# Shaping a minibinder for a DUF3168 protein

The target is a DUF3168 domain-containing protein from Microbacteriaceae, possibly a single domain of the full protein.

Target sequence: MATGISEMTAQSTARAALVAAAKAALAGEEVDIGSGFRWPIASNDWVYATETDSDIDPTTIGPRRTLTERITLSLSIGSWRPGGDQEAENAAHDRAFELLGSIQNHVRKNDITLGGTVLWCLPGSSTSAGATAEGDSGEGRLTEIAATFVCEHRIATA

Starting minibinder, 79 residues: MRIRSARYDRRRRILTVVLESGEELELPLRSDNVRLVVRDLAQAGADEEDIIALFASLGYRVRFVPLRPGLNFVSARRQ

Computed backbone of the complex, before any changes:
């Protein structure tokens, strides 16, 4: 099986493989990990695959008419922690970035091809924001990170 | 879509919701899973306003906290 080559866009399979990588990176932790329509968020810790984007460069047609596809996979990663103070805000922030870091480290070290779905997958951009929200135990603070992973894939044309 | 009717059986701890489509949902509801039940109703297509009103009648203040376009966090508190 040819790593990172298929007959069509790999956006769907790469997203599923990134979810699987996140599950492996966070195995045994209480984190709700998934893709597709899992909104609204009802878990205290989460990793959800959201958008995909693909850019195919028509000027880079290689041998046997392969096309280079650059895929951007988006994740929402977050944590809610109880409390109405700075310590609660710090805890939510630190946990959200710990989740992101675990996934980034796992992909970089153990699963750079996302199970062979892409030629390579590397961490992209990230942006965080905080909010307040009530959970089962009262007032809390949450941090949500919008993070991306950038992948390269080859489309084999017939 | 609108919630057509809802009934909570306190003995069984089951919330039964009938949607405008006729779809009937039986959802176990406890004090420790309120946000998950809210999510299940939203995912089944129930209007957020109807969900908020339903849970208010059950003694919970529910909000959908926007994080980014199309992405909300379920906030819930016992009143």
């Amino acid at each position: 099986m040819a790593t990172g080559i298929s007959e069509m866009t790999a956006q769907s399979t790469a997203r599923a493989a990134l979810v699987a990588a996140a599950k492996a990176a966070l195995a045994g932790e209480e984190v709700d990990i998934g893709s597709g329509f899992r909104w609204p968020i009802a878990s205290n810790d989460w990793v959800y695959a959201t958008e995909t984007d693909s850019d195919i460069d028509p000027t880079t047609i290689g041998p046997r008419r392969t096309l280079t596809e650059r895929i951007t996979l988006s994740l929402s990663i977050g944590s809610w922690r109880p409390g109405g103070d700075q310590e609660a805000e710090n805890a939510a922030h630190d946990r959200a970035f710990e989740l992101l870091g675990s996934i980034q480290n796992h992909v970089r070290k153990n699963d750079i091809t996302l199970g062979g779905t892409v030629l390579w997958c590397l961490p992209g951009s990230s942006t965080s924001a905080g909010a307040t929200a009530e959970g089962d135990s009262g007032e809390g603070r949450l941090t949500e990170i919008a993070a991306t992973f950038v992948c390269e894939h080859r489309i084999a044309t017939a | 879509m609108r919630i057509r009717s809802a009934r909570y059986d306190r003995r069984r701890r089951i919330l039964t919701v009938v949607l405008e489509s006729g779809e009937e949902l039986e959802l176990p509801l406890r004090s420790d899973n309120v946000r998950l039940v809210v999510r299940d109703l939203a995912q089944a297509g129930a209007d957020e306003e109807d969900i908020i009103a339903l849970f208010a009648s059950l003694g919970y203040r529910v909000r959908f906290v926007p994080l980014r376009p199309g992405l909300n966090f379920v906030s819930a508190r016992r009143q």

The site combines a patch of target strands, including Trp46, Leu142 and Glu144, with loops around Ile41 and Glu134. The binder's fifth strand pairs with the target backbone at Ile41 and Glu134, while its first helix rests on target Pro40 and Ala42. All structures and binding outcomes here are computational estimates, and none has been measured.

Each mutant alters the best binder so far, called the parent sequence.

## 1. R68Y

Q: What happens when tyrosine replaces the binder's loop residue Arg68?

A: The modelled interface deteriorates sharply. Arg68 lies against target Glu144 and Ala146 and forms a salt bridge with the glutamate. The mutant has no reliable pose, suggesting that this parent depends on that hold on Glu144.

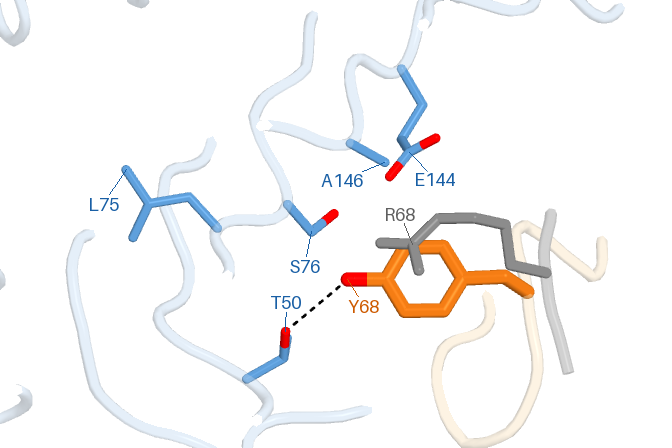
R68Y near target Glu144 and Ala146, with the old side chain gray, the new one orange and target residues blue. In every panel, a dashed line is a polar contact in that particular model; the discussion ignores those that don't recur across predictions.

## 2. R35I

Q: How does isoleucine fare at the binder's helix position 35?

A: It is predicted to diminish binding greatly, and no dependable pose emerges. Arg35 touches target Ala42 and hydrogen-bonds to Asn44, a bond that a nonpolar side chain cannot supply.

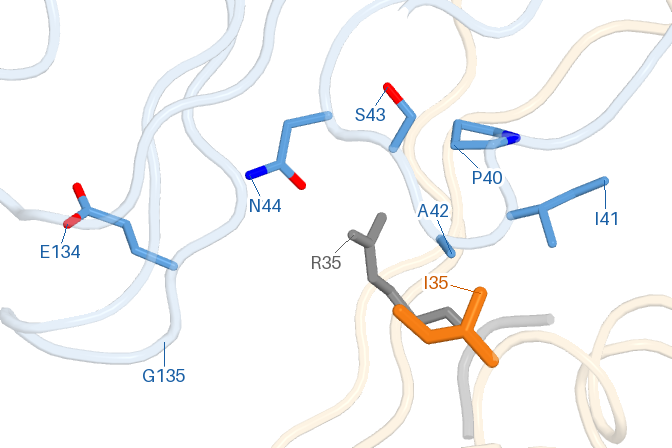
R35I beside target Ala42 and Asn44.

## 3. L67E, G70A, A76R

Q: What follows from these three strand mutations?

A: The mutant is a far poorer predicted binder and cannot be placed confidently. In the parent, Leu67 contacts target Leu142 and Glu144, Gly70 grazes target Trp39, and Ala76 pairs with target Glu134. A new glutamate might repel Glu144, but the effects cannot be separated.

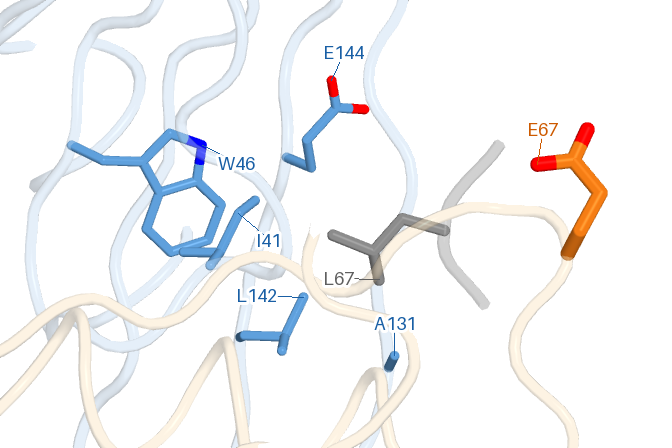
L67E, overlaid on the parent's pose, near target Leu142 and Glu144.

## 4. Q43M, R68Y, A76G

Q: What if R68Y comes with Q43M in the helix and A76G in the fifth strand?

A: The trio is predicted to destabilize the complex severely, leaving its arrangement uncertain. Methionine cannot reproduce binder Gln43's hydrogen bonds to the backbone of target Phe37, Arg38 and Trp39. Losing the Arg68 salt bridge or loosening the strand with glycine may also contribute.

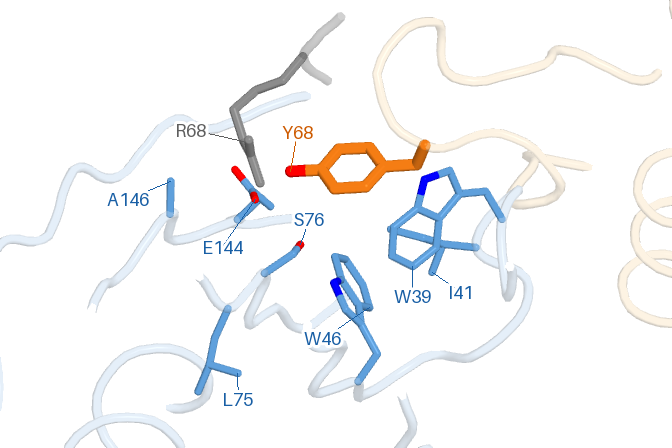
R68Y, overlaid on the parent's pose, near target Glu144 and Ala146.

## 5. L36K

Q: Does lysine at helix position 36 make a difference?

A: Predicted binding is essentially unchanged, so the parent sequence stays. Leu36 rests on target Ala42, which lysine only brushes. Binder Gln43 loses hydrogen bonds to target Phe37 and Trp39 but gains packing against the latter.

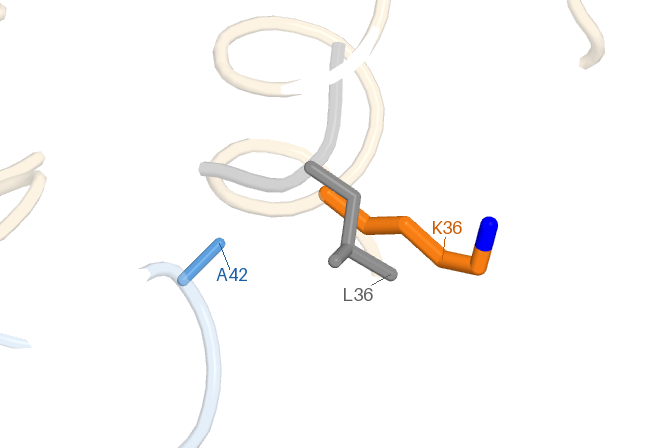
L36K beside target Ala42.

## 6. S75W

Q: What does tryptophan do in place of Ser75 in the binder's fifth strand?

A: It makes a much poorer predicted binder, with no trustworthy pose. Serine hydrogen-bonds to the backbone of target Glu134, and a bulky ring probably cannot keep that close approach.

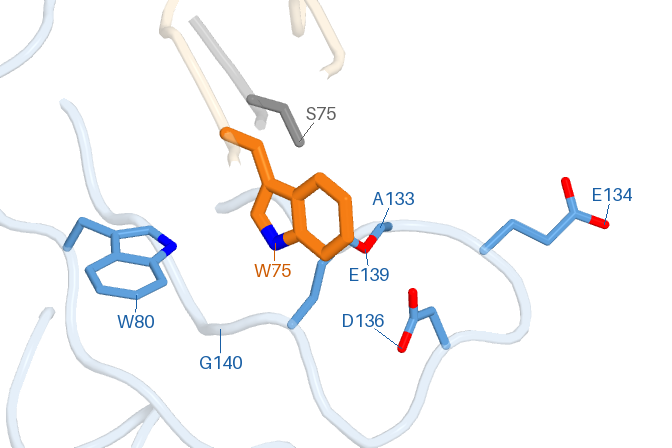
S75W near target Trp80, Ala133 and Glu134.

## 7. L71G

Q: How does the same strand respond to glycine at position 71?

A: The mutation is predicted to destabilize the complex greatly, and the pose becomes uncertain. Binder Leu71 nestles against target Trp39 and Ile41. Glycine removes that hydrophobic side chain and may also make the strand too flexible.

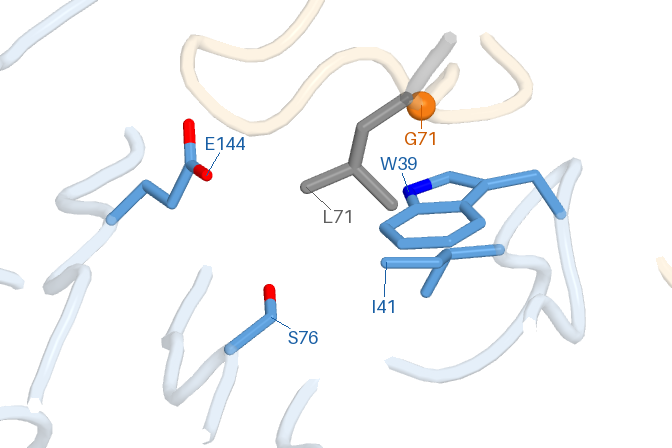
L71G beside target Trp39 and Ile41.

## 8. A42V, N72S, F73Y

Q: What comes of combining A42V in the helix with N72S and F73Y in the fifth strand?

A: The modelled interface improves, and this mutant becomes the parent sequence. Binder Tyr73 keeps phenylalanine's contacts with target Ile41, Trp46, Trp80, Ala133 and Leu142, and adds a hydrogen bond to the backbone of Ser43. Binder Val42 still meets target Pro40, and Ser72 retains backbone pairing with target Ile41. The tyrosine hydroxyl plausibly helps, though no mutant isolates it.

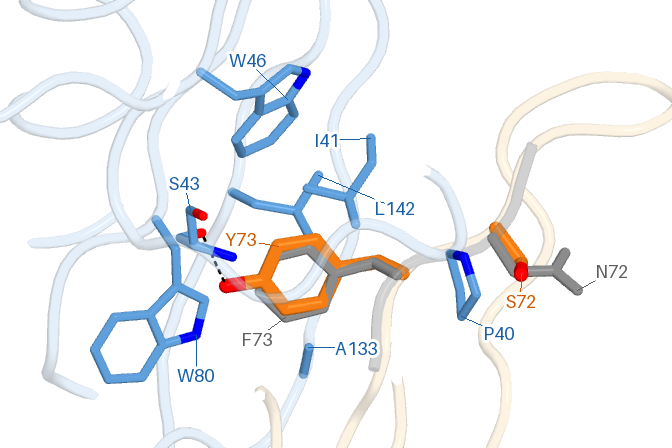
F73Y and N72S among target Ile41, Ser43, Trp46 and Trp80.

## 9. R35I, V65R, R68K

Q: What if two binder arginines are replaced and another is introduced in the fourth strand?

A: These mutations are predicted to diminish binding sharply, with no convincing pose. In this parent, Arg35 also touches target Gly135 and forms a salt bridge with Asp136. Binder Val65 skims target residues 131 to 133, and Arg68 pairs with target Glu144. R35I was harmful alone earlier and may be enough to explain the loss.

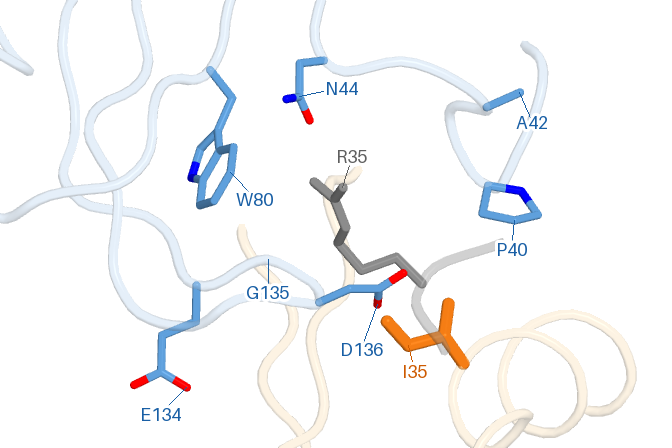
R35I near target Asn44, Gly135 and Asp136.

## 10. R35E

Q: What does reversing the charge at binder position 35 do?

A: The result is a poorer predicted binder. Glu35 still touches target Ala42, but loses the Asn44 hydrogen bond and puts negative charge near Asp136, probably turning attraction into repulsion.

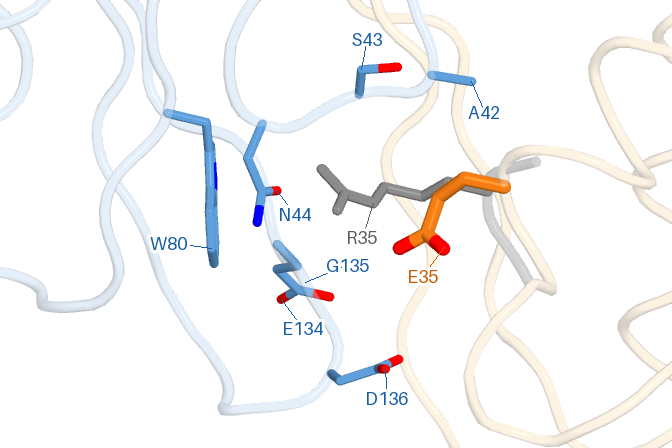
R35E near target Ala42, Asn44 and Asp136.

## 11. R39F

Q: How does phenylalanine compare with Arg39 in the binder's helix?

A: The modelled interface deteriorates. The ring lies against target Arg38, Trp39 and Pro40, but the salt bridge to Asp32 and hydrogen bond to Tyr48 disappear. Binder Arg35 also loses its salt bridge. Removing a like charge near target Arg38 apparently does not repay these losses.

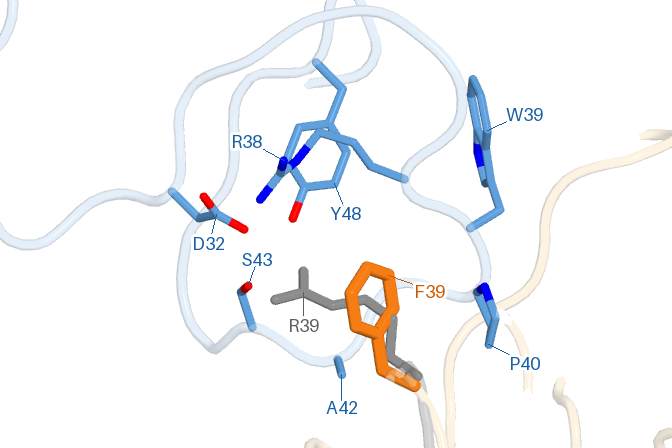
R39F among target Asp32, Arg38, Pro40 and Tyr48.

## 12. A76Q

Q: What is the effect of glutamine at strand position 76?

A: It is predicted to destabilize the complex strongly, and the binder has no reliable placement. Ala76 bonds to target Glu134 through its backbone, which glutamine could also do, so the contacts do not explain this result.

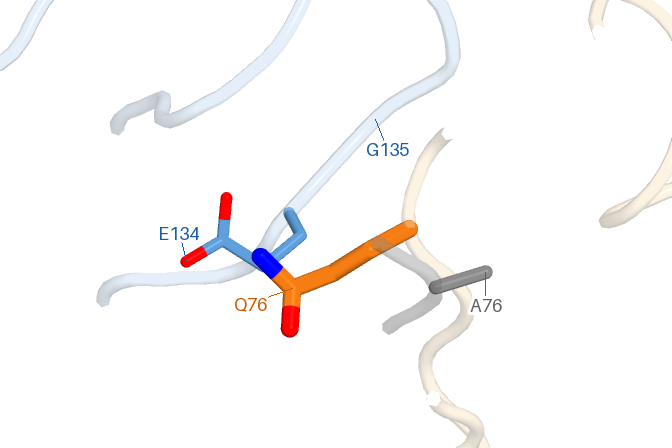
A76Q, overlaid on the parent's pose, beside target Glu134 and Gly135.

## 13. S75I

Q: How does isoleucine fare in place of binder Ser75?

A: This mutant is a far poorer predicted binder. Serine sits against target Ala133 and bonds to the Glu134 backbone, whereas isoleucine hardly reaches Ala133 and lacks the hydroxyl. Binder Arg35 also loses target Gly135 and Asp136. As with tryptophan, both size and polarity may matter.

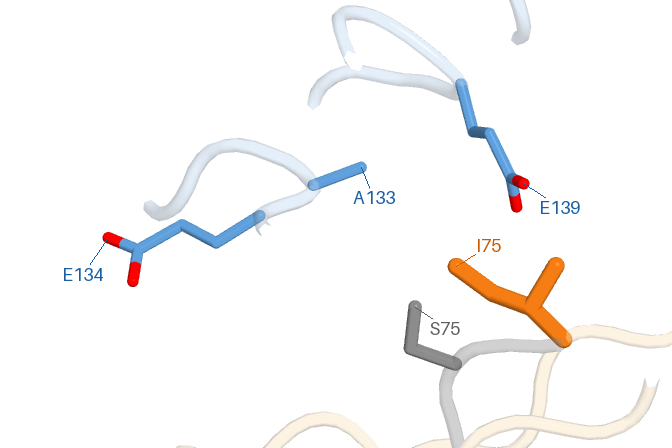
S75I beside target Ala133 and Glu134.

## 14. R35Y

Q: What happens with tyrosine at binder position 35?

A: The modelled interface deteriorates badly. Tyrosine keeps contact with target Ala42 but loses Asn44, Gly135 and Asp136. Its rigid, neutral ring seems unable to mimic arginine's flexible, charged reach.

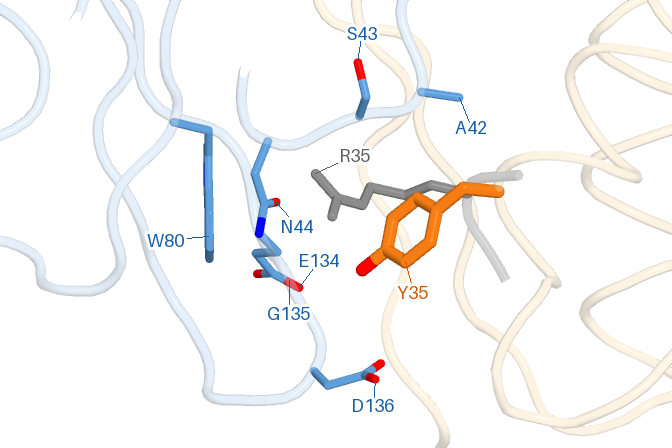
R35Y near target Ala42, Asn44 and Asp136.

## 15. P69S

Q: What follows when the binder's loop residue Pro69 becomes serine?

A: The mutation is predicted to boost binding and joins the parent sequence. Proline makes no lasting target contact, while serine hydrogen-bonds to target Glu144 through both backbone and side chain. Binder Arg68 trades its Glu144 salt bridge for a backbone hydrogen bond and shifts from target Ala146 to Thr127. Serine supplies an amide hydrogen and a hydroxyl that proline lacks, which likely lets the loop cradle the carboxylate.

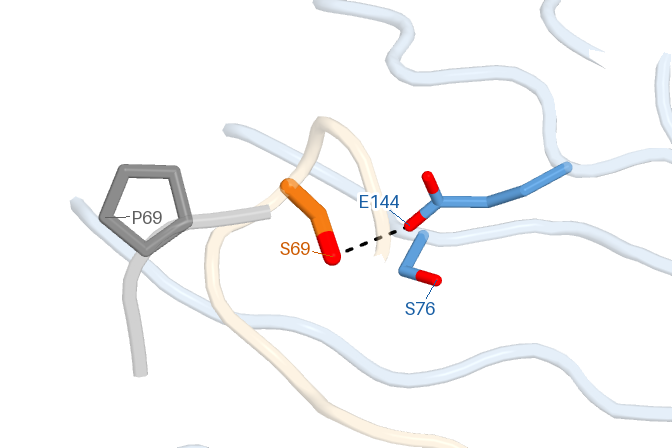
P69S near target Ser76 and Glu144, with the earlier binder overlaid on the mutant's pose.

## 16. R35K, L67A, R68K

Q: What do two arginine-to-lysine swaps and a smaller residue at position 67 produce?

A: They give a much poorer predicted binder with no settled pose. Charge is preserved, but lysine may not reproduce binder Arg35's bond to target Asn44 or Arg68's contact with target Thr127. Alanine also offers less than Leu67 to target Leu142 and Glu144. Any of these could contribute.

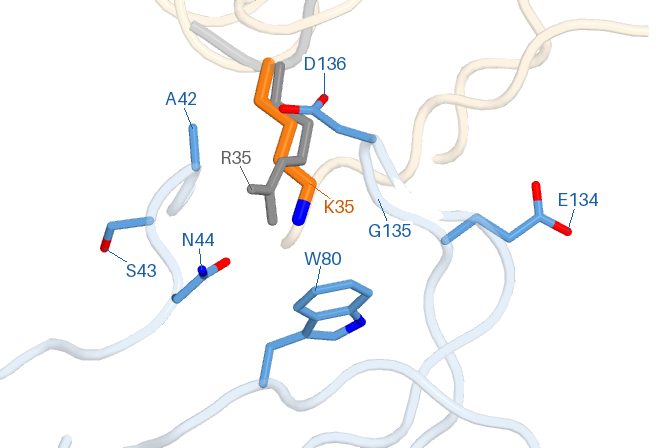
R35K, overlaid on the parent's pose, near target Ala42, Asn44 and Gly135.

## 17. L36K, R39K, R68Y

Q: How do two helix lysines combine with tyrosine at position 68?

A: Together they are predicted to stabilize the complex, and all three enter the parent sequence. Binder Lys39 keeps the salt bridge to target Asp32 and adds hydrogen bonds to Tyr48 and the Arg38 backbone. Binder Lys36 only grazes target Ala42. Tyr68 retains target Thr127 and its own backbone bond to target Glu144, and adds contact with Ala146.

R68Y was very harmful in the starting design. It may be tolerated now because the loop holds Glu144 without a salt bridge, although no single mutation can claim the gain.

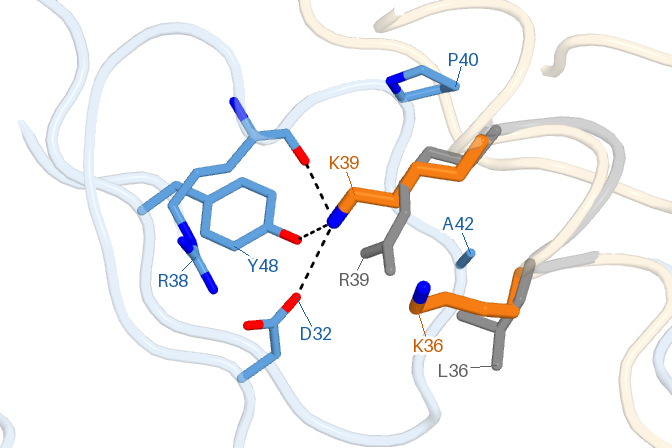
R39K and L36K near target Asp32, Arg38, Ala42 and Tyr48.

## 18. S31D, Y68I, Y73L

Q: What if two binder tyrosines become aliphatic and loop residue Ser31 becomes aspartate?

A: The combination is predicted to diminish binding greatly. Binder Leu73 keeps target Ile41 and Trp46 but loses Trp80, Ala133, Leu142 and the Ser43 bond. Binder Ile68 broadens its contacts, and Asp31, like serine, only brushes target Asp136. An underfilled pocket at position 73 is a likely cause, but is not tested alone.

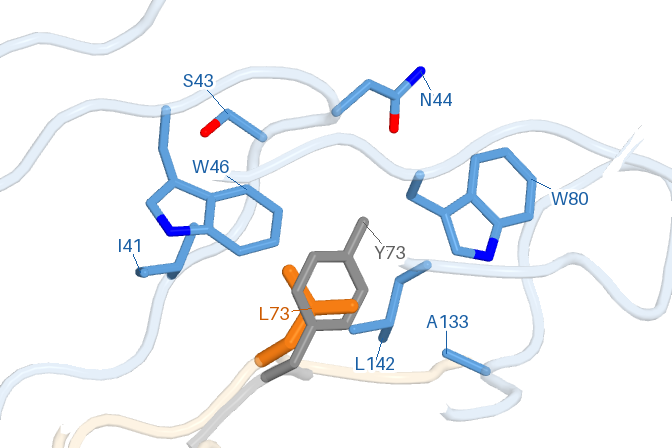
Y73L among target Ile41, Trp46, Trp80 and Leu142.

## 19. S69H

Q: How does histidine compare with binder Ser69?

A: The modelled interface deteriorates steeply. Histidine reaches target Thr50 and hydrogen-bonds to Glu51, but gives up serine's bonds to Glu144. Binder Leu67 and Leu71 also lose target Leu142 and Ile41, respectively, suggesting that the larger residue displaces its neighbours.

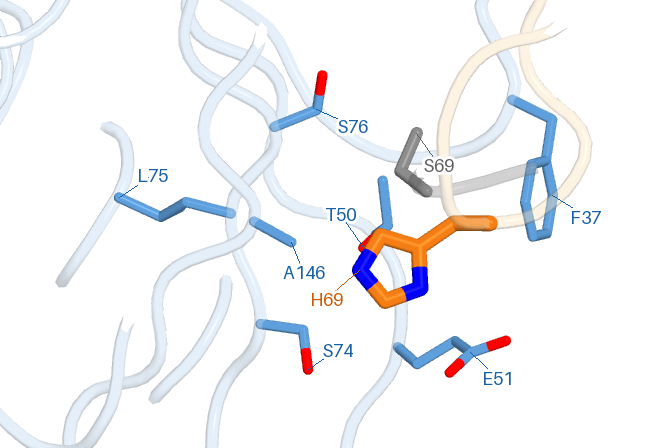
S69H near target Thr50, Glu51 and Ser76.

## What this target wants from a binder

The best design is mutant 17, a far better predicted binder than the start, with a confidently modelled interface. It carries L36K, R39K, A42V, R68Y, P69S, N72S and F73Y.

Final sequence: MRIRSARYDRRRRILTVVLESGEELELPLRSDNVRKVVKDLVQAGADEEDIIALFASLGYRVRFVPLYSGLSYVSARRQ

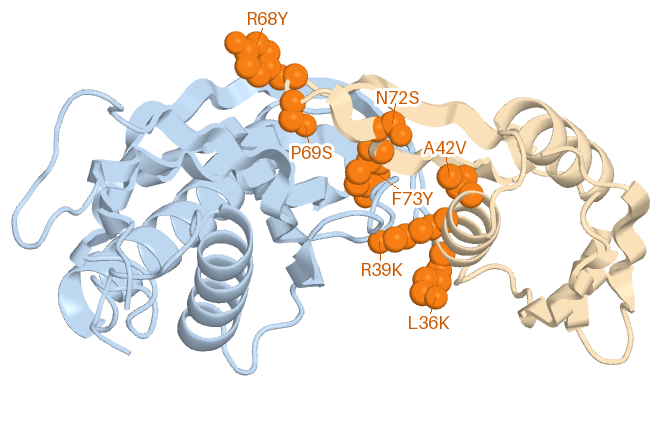
The final complex, with the target pale blue, the binder pale orange and side chains that differ from the start as orange spheres.

The predictions favor a binder strand that pairs with target Ile41 through Ser72 and Val74, and with target Glu134 through Ala76. Along it, they favor hydrophobic bulk at 71, a small hydroxyl-bearing residue at 75, and an aromatic at 73 filling the pocket around target Trp46 and Trp80. Nearby, binder Leu67 covers target Leu142.

On the binder's helix, they favor arginine at 35 to reach target Asn44 and a positive residue at 39 to meet target Asp32, while Val42 and Gln43 contact the target loop around Pro40. In the binder's loop, they favor serine at 69 to hold target Glu144. Tyrosine at 68 fares well only in a design that already has this serine.

The predictions argue against acidic, aliphatic or aromatic replacements at binder position 35, phenylalanine at 39, histidine at 69, glycine at 71, bulky nonpolar residues at 75 and glutamine at 76.